# Swaps in a minibinder against a Bacteroidota ester cyclase

Target, an ester cyclase from Bacteroidota: MDIASLNKTVVKRFNSAFMEKADLKVLPEIVADDFINHTAAKMVSSDVAGLIRFIEILHGGFSEIKVDIHEMIAEGDLVATRKTIHAVHTGMIFGHAPTGKAVTFSVMDFVKLRGGKYIAHWGQNNVMEVIGQL

Starting binder: MAAELIRRFREADARFRRIAEGNPYTGAVRRTGRRFRRIARRYADDPGSEAELERQLRNALSVFEAWLELMRIEARERRR

Here is the predicted structure of the unmutated complex.
Amino acid sequence: MDIASLNKTVVKRFNSAFMEKADLKVLPEIVADDFINHTAAKMVSSDVAGLIRFIEILHGGFSEIKVDIHEMIAEGDLVATRKTIHAVHTGMIFGHAPTGKAVTFSVMDFVKLRGGKYIAHWGQNNVMEVIGQL
Amino acid sequence: MAAELIRRFREADARFRRIAEGNPYTGAVRRTGRRFRRIARRYADDPGSEAELERQLRNALSVFEAWLELMRIEARERRR
């Protein structure tokens, strides 16, 4: 299996174990200690502590989280993903009481990996726009 | 500054030493603790790089504390 295929497997695991299930035990296996999210949301840090806080916020406000990966392209140490995240608004988030609404977040991101672990992330998404319309 | 970060690290490291082995986060805590100590030694040896090394210490401490908190929660849950 080549490096691009191995890196895609890590990104799939990040989305299924971490994003969908909030399984924090995966983080030391697939995220490097020097990881930087270059586009981290303002309310979280850019390191792994920020990933932990982000997932706590997301899963605190939303349930039934499902990630649909539409395209995944790997070249060298980079993986680009276009995905949607589907969820139900079942908890308090940024002052919005639960509405029960189904929501969809659109996400495009790049990750850089080293030795099968994330070292950098850049992304664009509409998460805050969707939350602001609740 | 650096002295405050080193003090916080020593307090967090003392808490780490009280947690039983076999936790999924133990390796990450040890690894980031070694990283913090390595940067702290460089800080002491290179006064011309103080601002950058302080930023690296702050990052290493943040990550160490994050792994340690997950380790602590996991250890507590295993006792239930």
């Amino acid at each position: 299996m080549d490096i691009a295929s191995l890196n895609k497997t890590v990104v799939k695991r990040f989305n299924s174990a971490f994003m969908e299930k909030a399984d924090l035990k995966v983080l030391p296996e697939i995220v490097a200690d020097d990881f930087i999210n270059h586009t981290a949301a303002k309310m979280v840090s850019s390191d792994v502590a920020g990933l932990i806080r982000f997932i706590e916020i997301l899963h605190g406000g939303f349930s039934e989280i499902k990630v649909d990966i539409h395209e995944m392209i790997a070249e060298g140490d980079l993986v680009a993903t276009r995905k949607t995240i589907h969820a139900v608004h079942t908890g308090m988030i940024f002052g919005h009481a639960p509405t029960g609404k189904a929501v969809t977040f659109s996400v495009m991101d790049f990750v850089k990996l080293r030795g099968g672990k994330y070292i950098a992330h850049w992304g664009q998404n509409n998460v805050m726009e969707v939350i602001g319309q609740l | 500054m650096a002295a405050e970060l080193i003090r916080r690290f020593r307090e967090a490291d003392a808490r780490f030493r009280r947690i039983a082995e076999g936790n999924p986060y133990t390796g990450a805590v040890r690894r980031t603790g070694r990283r913090f100590r390595r940067i702290a030694r460089r800080y002491a040896d290179d006064p011309g790089s103080e601002a950058e090394l302080e930023r690296q210490l702050r990052n290493a401490l943040s990550v160490f504390e994050a792994w340690l908190e997950l380790m602590r929660i996991e250890a507590r849950e295993r006792r239930r």

All structures and outcomes here were computed from models of the interface, and none was measured.

## 1. Glu74Lys

Owing to Glu74Lys, the predicted complex weakened sharply, and the starting design remained the template, the best design so far. Glu74, on the binder's third helix, had formed a salt bridge with the target's Lys25. The mutant could not be placed reliably on the target, probably because the swap turned attraction into repulsion.

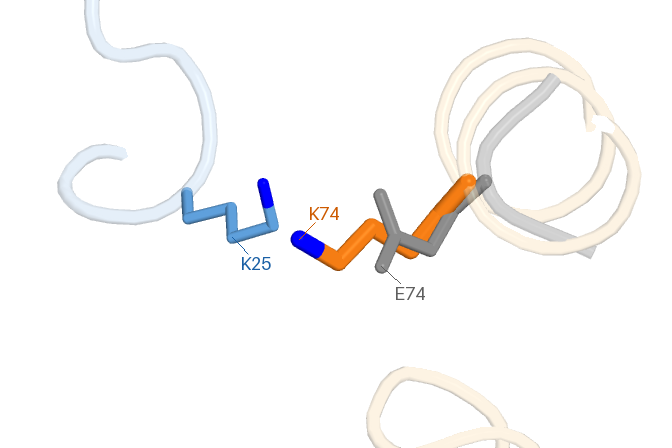
Glu74Lys overlaid on the template's pose near target Lys25, with the old side chain gray, the new one orange and target residues blue. Each close-up shows one of several predicted models, with close polar atoms joined by dashes; a bond that most other predictions lack is treated as absent in the text.

## 2. Ile73Arg

After Ile73Arg, the predicted affinity was higher, and this mutant became the template. Ile73, on helix 3, had made no lasting contact with the target, whereas arginine formed a salt bridge with the target's Glu56. Its long, positive side chain apparently reached a charge that had gone unused. The binder's Arg35 also came to rest against the target's Asp34.

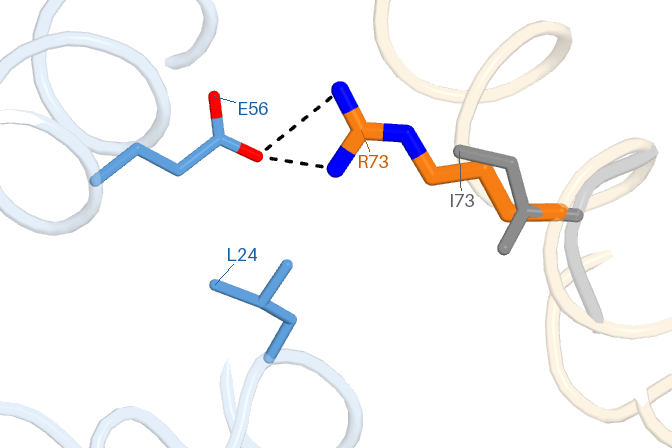
Ile73Arg with target Leu24 and Glu56.

## 3. Thr32His

Relative to the template, Thr32His made a much poorer predicted binder. Thr32, on helix 2, had sat against the target's Asp33, but histidine found no stable partner and the binder shifted. Binder Arg35 left target Asp34, and binder Ser62 and Trp67 lost their hydrogen bonds to target Asp47 and Asp33, respectively. The ring may have been too bulky here.

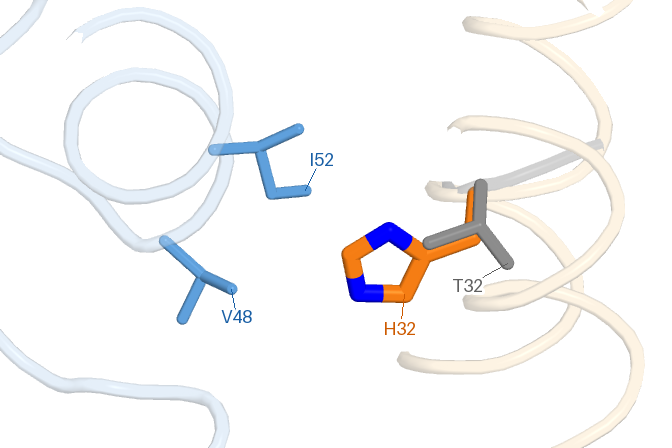
Thr32His, with the old binder overlaid on the new pose, beside target Val48 and Ile52.

## 4. Arg31Glu

Owing to Arg31Glu, the modelled complex became far weaker. Arg31, on helix 2, had formed a salt bridge with the target's Asp33 while lying near the target's like-charged Lys117. Glutamate might have suited that lysine, but it would repel the aspartate, and no dependable binding arrangement emerged. Pairing with Asp33 seemed to matter more.

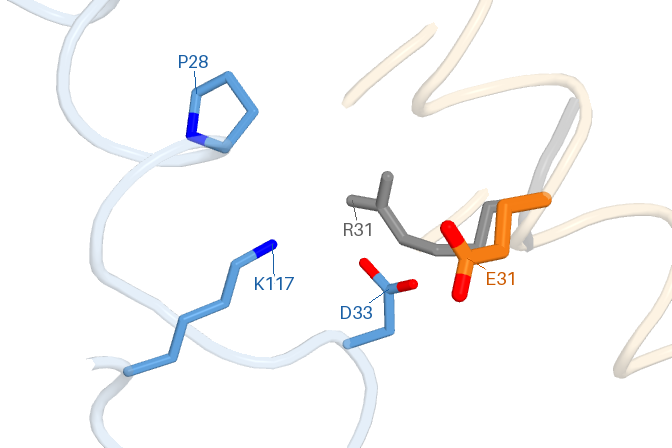
Arg31Glu overlaid on the template's pose, with target Pro28, Asp33 and Lys117.

## 5. Ala66Phe

After Ala66Phe, the computed affinity was much lower. Ala66, on helix 3, had nestled against the target's Ala49, and the mutant's placement was uncertain. Facing alanines let helices approach closely, so there was probably no room for a phenyl ring.

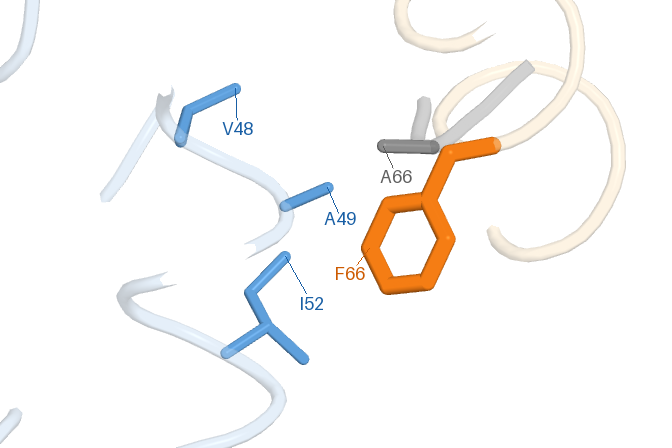
Ala66Phe with target Val48, Ala49 and Ile52.

## 6. Tyr25Glu

Relative to the template, Tyr25Glu was predicted to bind far more poorly. The binder's Tyr25, on helix 2, had covered the target's Leu24, Lys25 and Pro28 and hydrogen-bonded to the Lys25 backbone. The mutant had no reliable position on the target. Despite the nearby lysine, a carboxylate was apparently no substitute for a broad aromatic face.

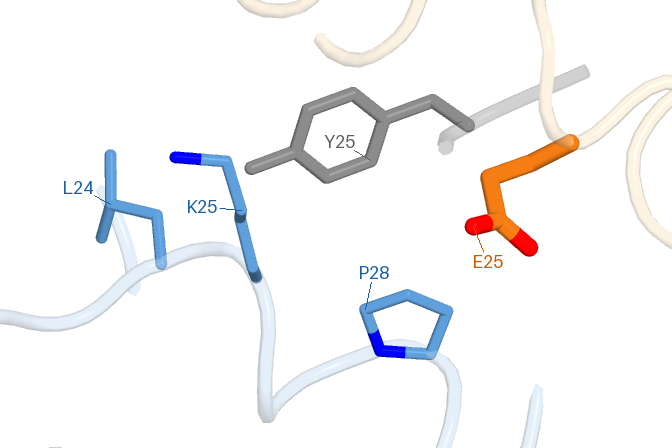
Tyr25Glu overlaid on the template's pose, with target Leu24, Lys25 and Pro28.

## 7. Tyr25Gln

Owing to Tyr25Gln, the predicted complex weakened greatly. Glutamine is neutral and can donate hydrogen bonds, yet it too left the binder's placement unresolved. Charge alone therefore seemed unlikely to explain the glutamate result, since both swaps removed the ring that had lain over the target's Leu24, Lys25 and Pro28.

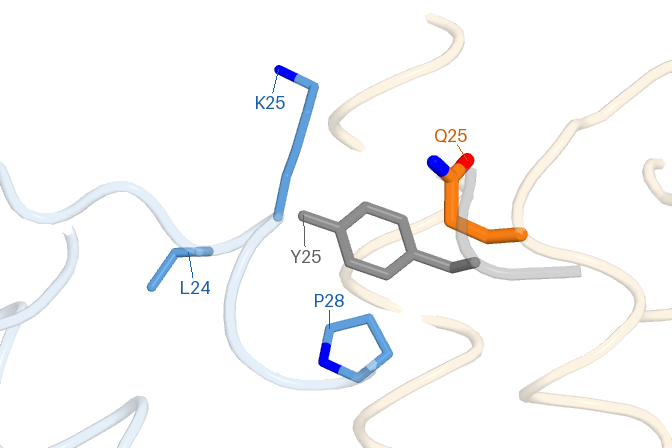
Tyr25Gln overlaid on the template's pose, with target Leu24, Lys25 and Pro28.

## 8. Asn59His

After Asn59His, the expected affinity rose, and the swap joined Arg73 in the template. Asn59, on helix 3, had only grazed the target's Ile36 and Asp47. Histidine settled against target Asp34 and Asp47 and hydrogen-bonded to the backbone of target Phe35. A compact polar ring seemed to suit these loops, enough to outweigh the loss of the hydrogen bond between binder Trp67 and target Asp33.

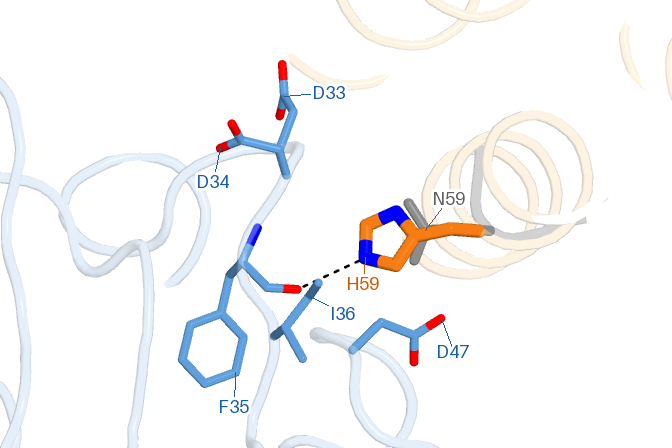
Asn59His with target Asp33, Asp34, Phe35, Ile36 and Asp47.

## 9. Leu70Ala

Relative to the template, Leu70Ala gave a much poorer binder in the prediction. Leu70, on helix 3, had made hydrophobic contact with the target's Leu24 and Ile52, which alanine was too short to maintain. Binder Ala28 now met target Pro28, and binder Trp67 met target Ile52, but these contacts apparently could not replace the leucine.

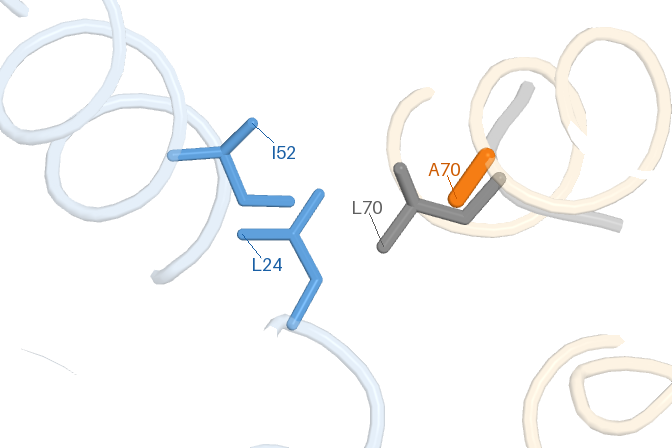
Leu70Ala with target Leu24 and Ile52.

## 10. Val63His

Owing to Val63His, the computed complex weakened. Val63, on helix 3, had rested on the target's Asp47 and Val48. Histidine kept these contacts, reached target Asp33 and Phe35, and hydrogen-bonded to the Phe35 backbone, while the binder's His59 lost touch with Asp47. The added contacts brought no benefit, perhaps because the larger side chain crowded its neighbour.

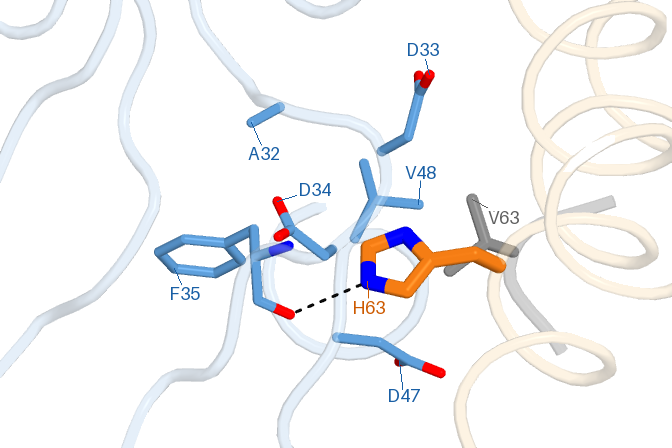
Val63His with target Ala32, Asp33, Asp34, Phe35, Asp47 and Val48.

## 11. Val63Ile

After Val63Ile, the predicted affinity was far lower. Isoleucine still touched the target's Asp47 but no longer its Val48. Binder Arg35 and His59 both came away from target Asp34, and His59 lost its hydrogen bond to the target's Phe35 backbone. As with histidine, extra bulk seemed to disturb a snug fit, although the difference was only a methylene group.

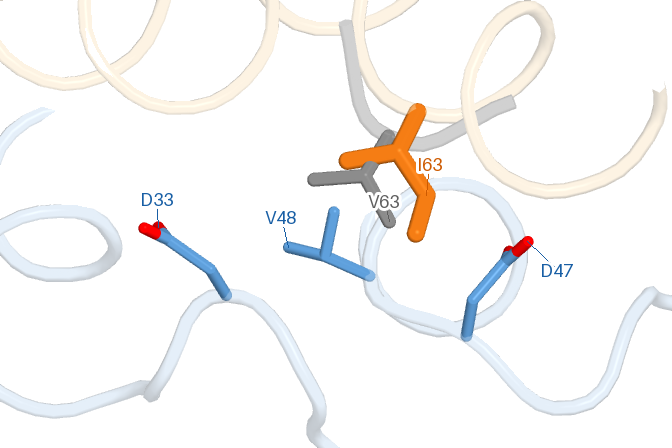
Val63Ile with target Asp33, Asp47 and Val48.

## 12. Glu74Ala

Relative to the template, Glu74Ala was modelled as a poorer binder. The salt bridge to the target's Lys25 disappeared, and alanine made no consistent contact in its place. The setback was milder than with lysine in the earlier template, as would be expected from removing an attraction without adding a repulsion.

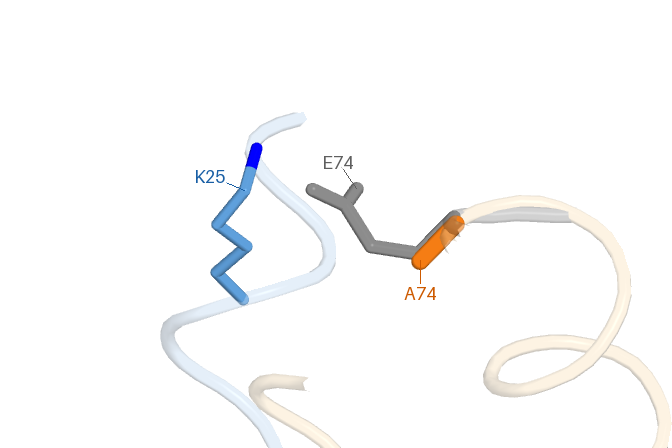
Glu74Ala with target Lys25.

## 13. Trp67Ala

Owing to Trp67Ala, the predicted complex weakened severely. Trp67, on helix 3, had spread its indole across the target's Leu27, Pro28 and Val48. With only a methyl group left, the binder had no well-defined seat, suggesting that the tryptophan served as a hydrophobic anchor.

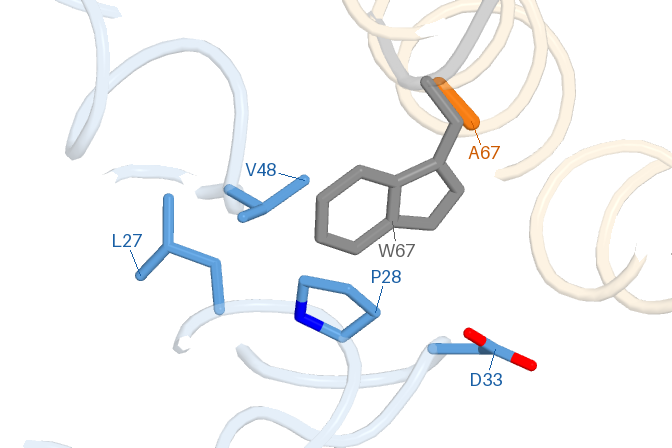
Trp67Ala overlaid on the template's pose, with target Leu27, Pro28, Asp33 and Val48.

## 14. Arg31Pro

After Arg31Pro, the modelled affinity fell steeply. The swap removed the arginine that had both leaned on and paired with the target's Asp33, and the mutant's position was uncertain. Proline also lacks a backbone amide hydrogen, so it may have distorted the binder's second helix.

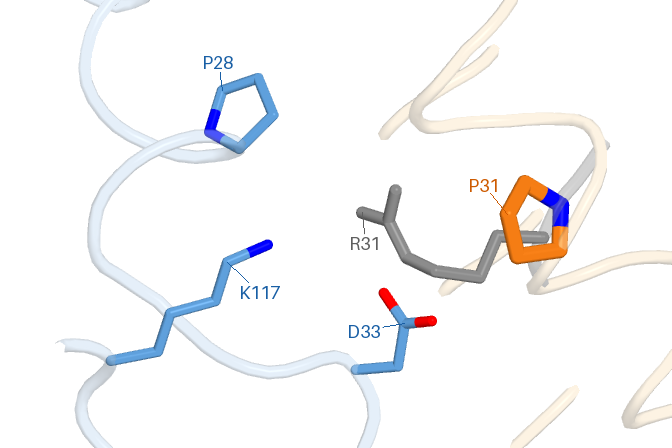
Arg31Pro with target Pro28, Asp33 and Lys117.

## 15. Thr32Asn

Relative to the template, Thr32Asn made a poorer predicted binder. Asparagine stayed against the target's Asp33, as threonine had, and added a hydrogen bond to it, so the contacts did not explain the decline. Together with the histidine result, this hinted that threonine's compact shape fitted the spot better.

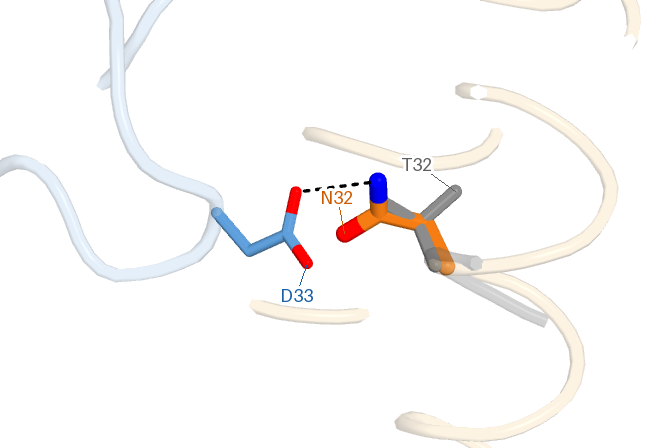
Thr32Asn with target Asp33.

## 16. His59Trp

Owing to His59Trp, the computed complex weakened considerably. Tryptophan kept contact with the target's Asp34 and Asp47 and reached its Ile36, but lacked histidine's hydrogen bond to the target's Phe35 backbone. Binder Arg35 left Asp34, although binder Trp67 regained its hydrogen bond to target Asp33. A well-placed polar ring seemed more valuable here than a larger surface.

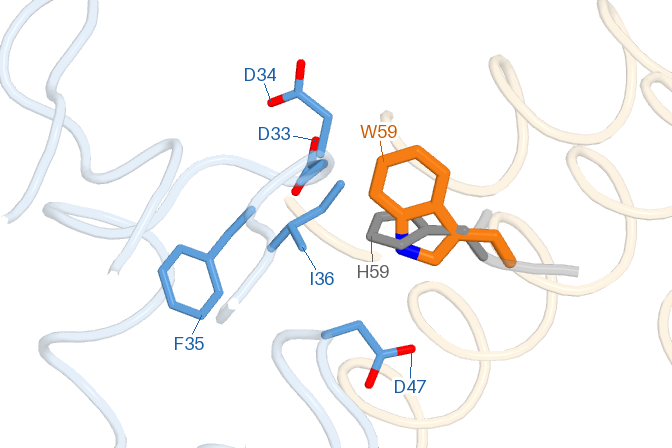
His59Trp with target Asp33, Asp34, Phe35, Ile36 and Asp47.

## 17. Arg31Met

After Arg31Met, the predicted affinity was lower. Methionine still lay against the target's Asp33 and removed the like charge near target Lys117, but it could not form the salt bridge. Binder Arg35 gained a hydrogen bond to the Asp33 backbone. The loss was smaller than with glutamate or proline, suggesting that a long, neutral, helix-friendly side chain did part of arginine's job.

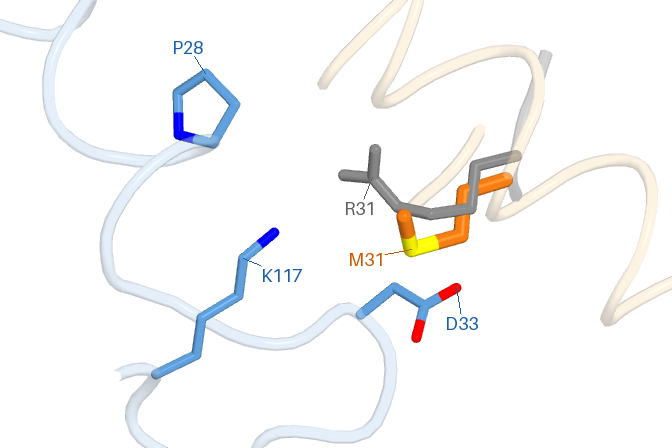
Arg31Met with target Pro28, Asp33 and Lys117.

## 18. Pro24Tyr

Relative to the template, Pro24Tyr made a better predicted binder, and the swap was kept. Pro24, in the binder loop before helix 2, had touched only the target's Lys25. Tyrosine lay against target Lys25 and Pro28 and hydrogen-bonded to the Lys25 backbone and to target Glu29. The binder's Tyr25 gave up its own contact and hydrogen bond with Lys25, so the new tyrosine appeared to take over that role while reaching farther along the target helix.

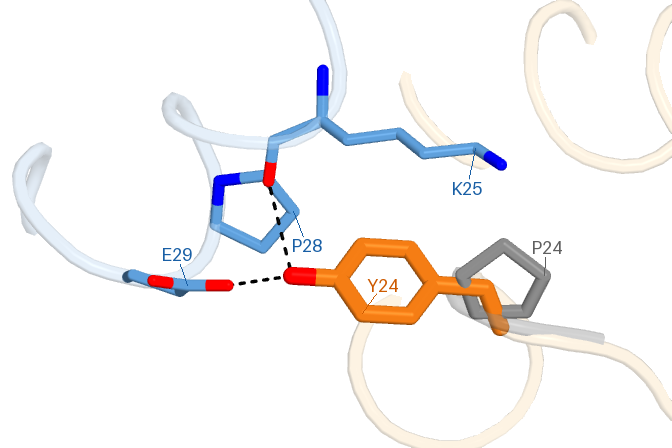
Pro24Tyr with target Lys25, Pro28 and Glu29.

## What the target wants from a binder

The best design carried Pro24Tyr/Asn59His/Ile73Arg and was predicted to bind far better than the start, with a confidently modelled interface.

Final binder: MAAELIRRFREADARFRRIAEGNYYTGAVRRTGRRFRRIARRYADDPGSEAELERQLRHALSVFEAWLELMRREARERRR

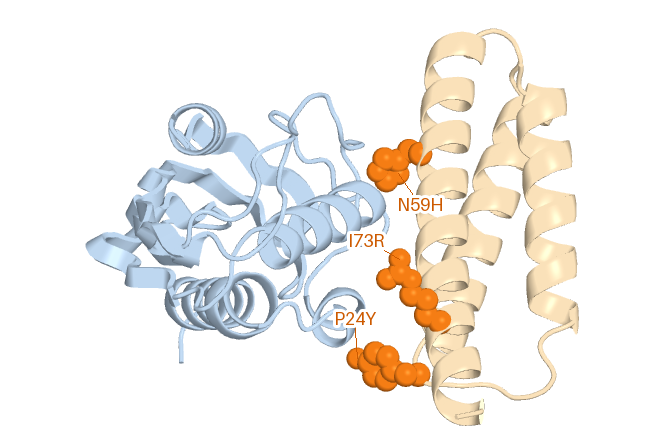
The whole final complex, with the target pale blue, the binder pale orange and the side chains that differ from the start as orange spheres.

The predictions favored a hydrophobic centre, with binder Trp67 on target Leu27, Pro28 and Val48, and binder Leu70 on target Leu24 and Ile52. Beside it, they preferred tyrosines at binder positions 24 and 25, covering the target helix around Pro28. Compact side chains did best where the fit seemed tight: binder Thr32 at target Asp33, Val63 at target Asp47 and Val48, and Ala66 at target Ala49.

Around this centre, the predictions favored matched polar partners: binder Arg31 for target Asp33, Arg73 for target Glu56, and His59 for the target's Phe35 backbone. Binder Arg35 on target Asp33 and Asp34, and Ser62 on target Asp47, also contributed contacts but were never swapped. Glutamate was preferred at binder position 74, although its salt bridge to target Lys25 was not among the final model's contacts.

The changes to avoid, by these predictions, were shrinking binder Trp67 or Leu70, removing the ring at 25, enlarging 32, 63 or 66, putting tryptophan at 59 or proline at 31, and reversing or removing the charges at 31 and 74. An added hydrogen bond did not by itself mean stronger predicted binding.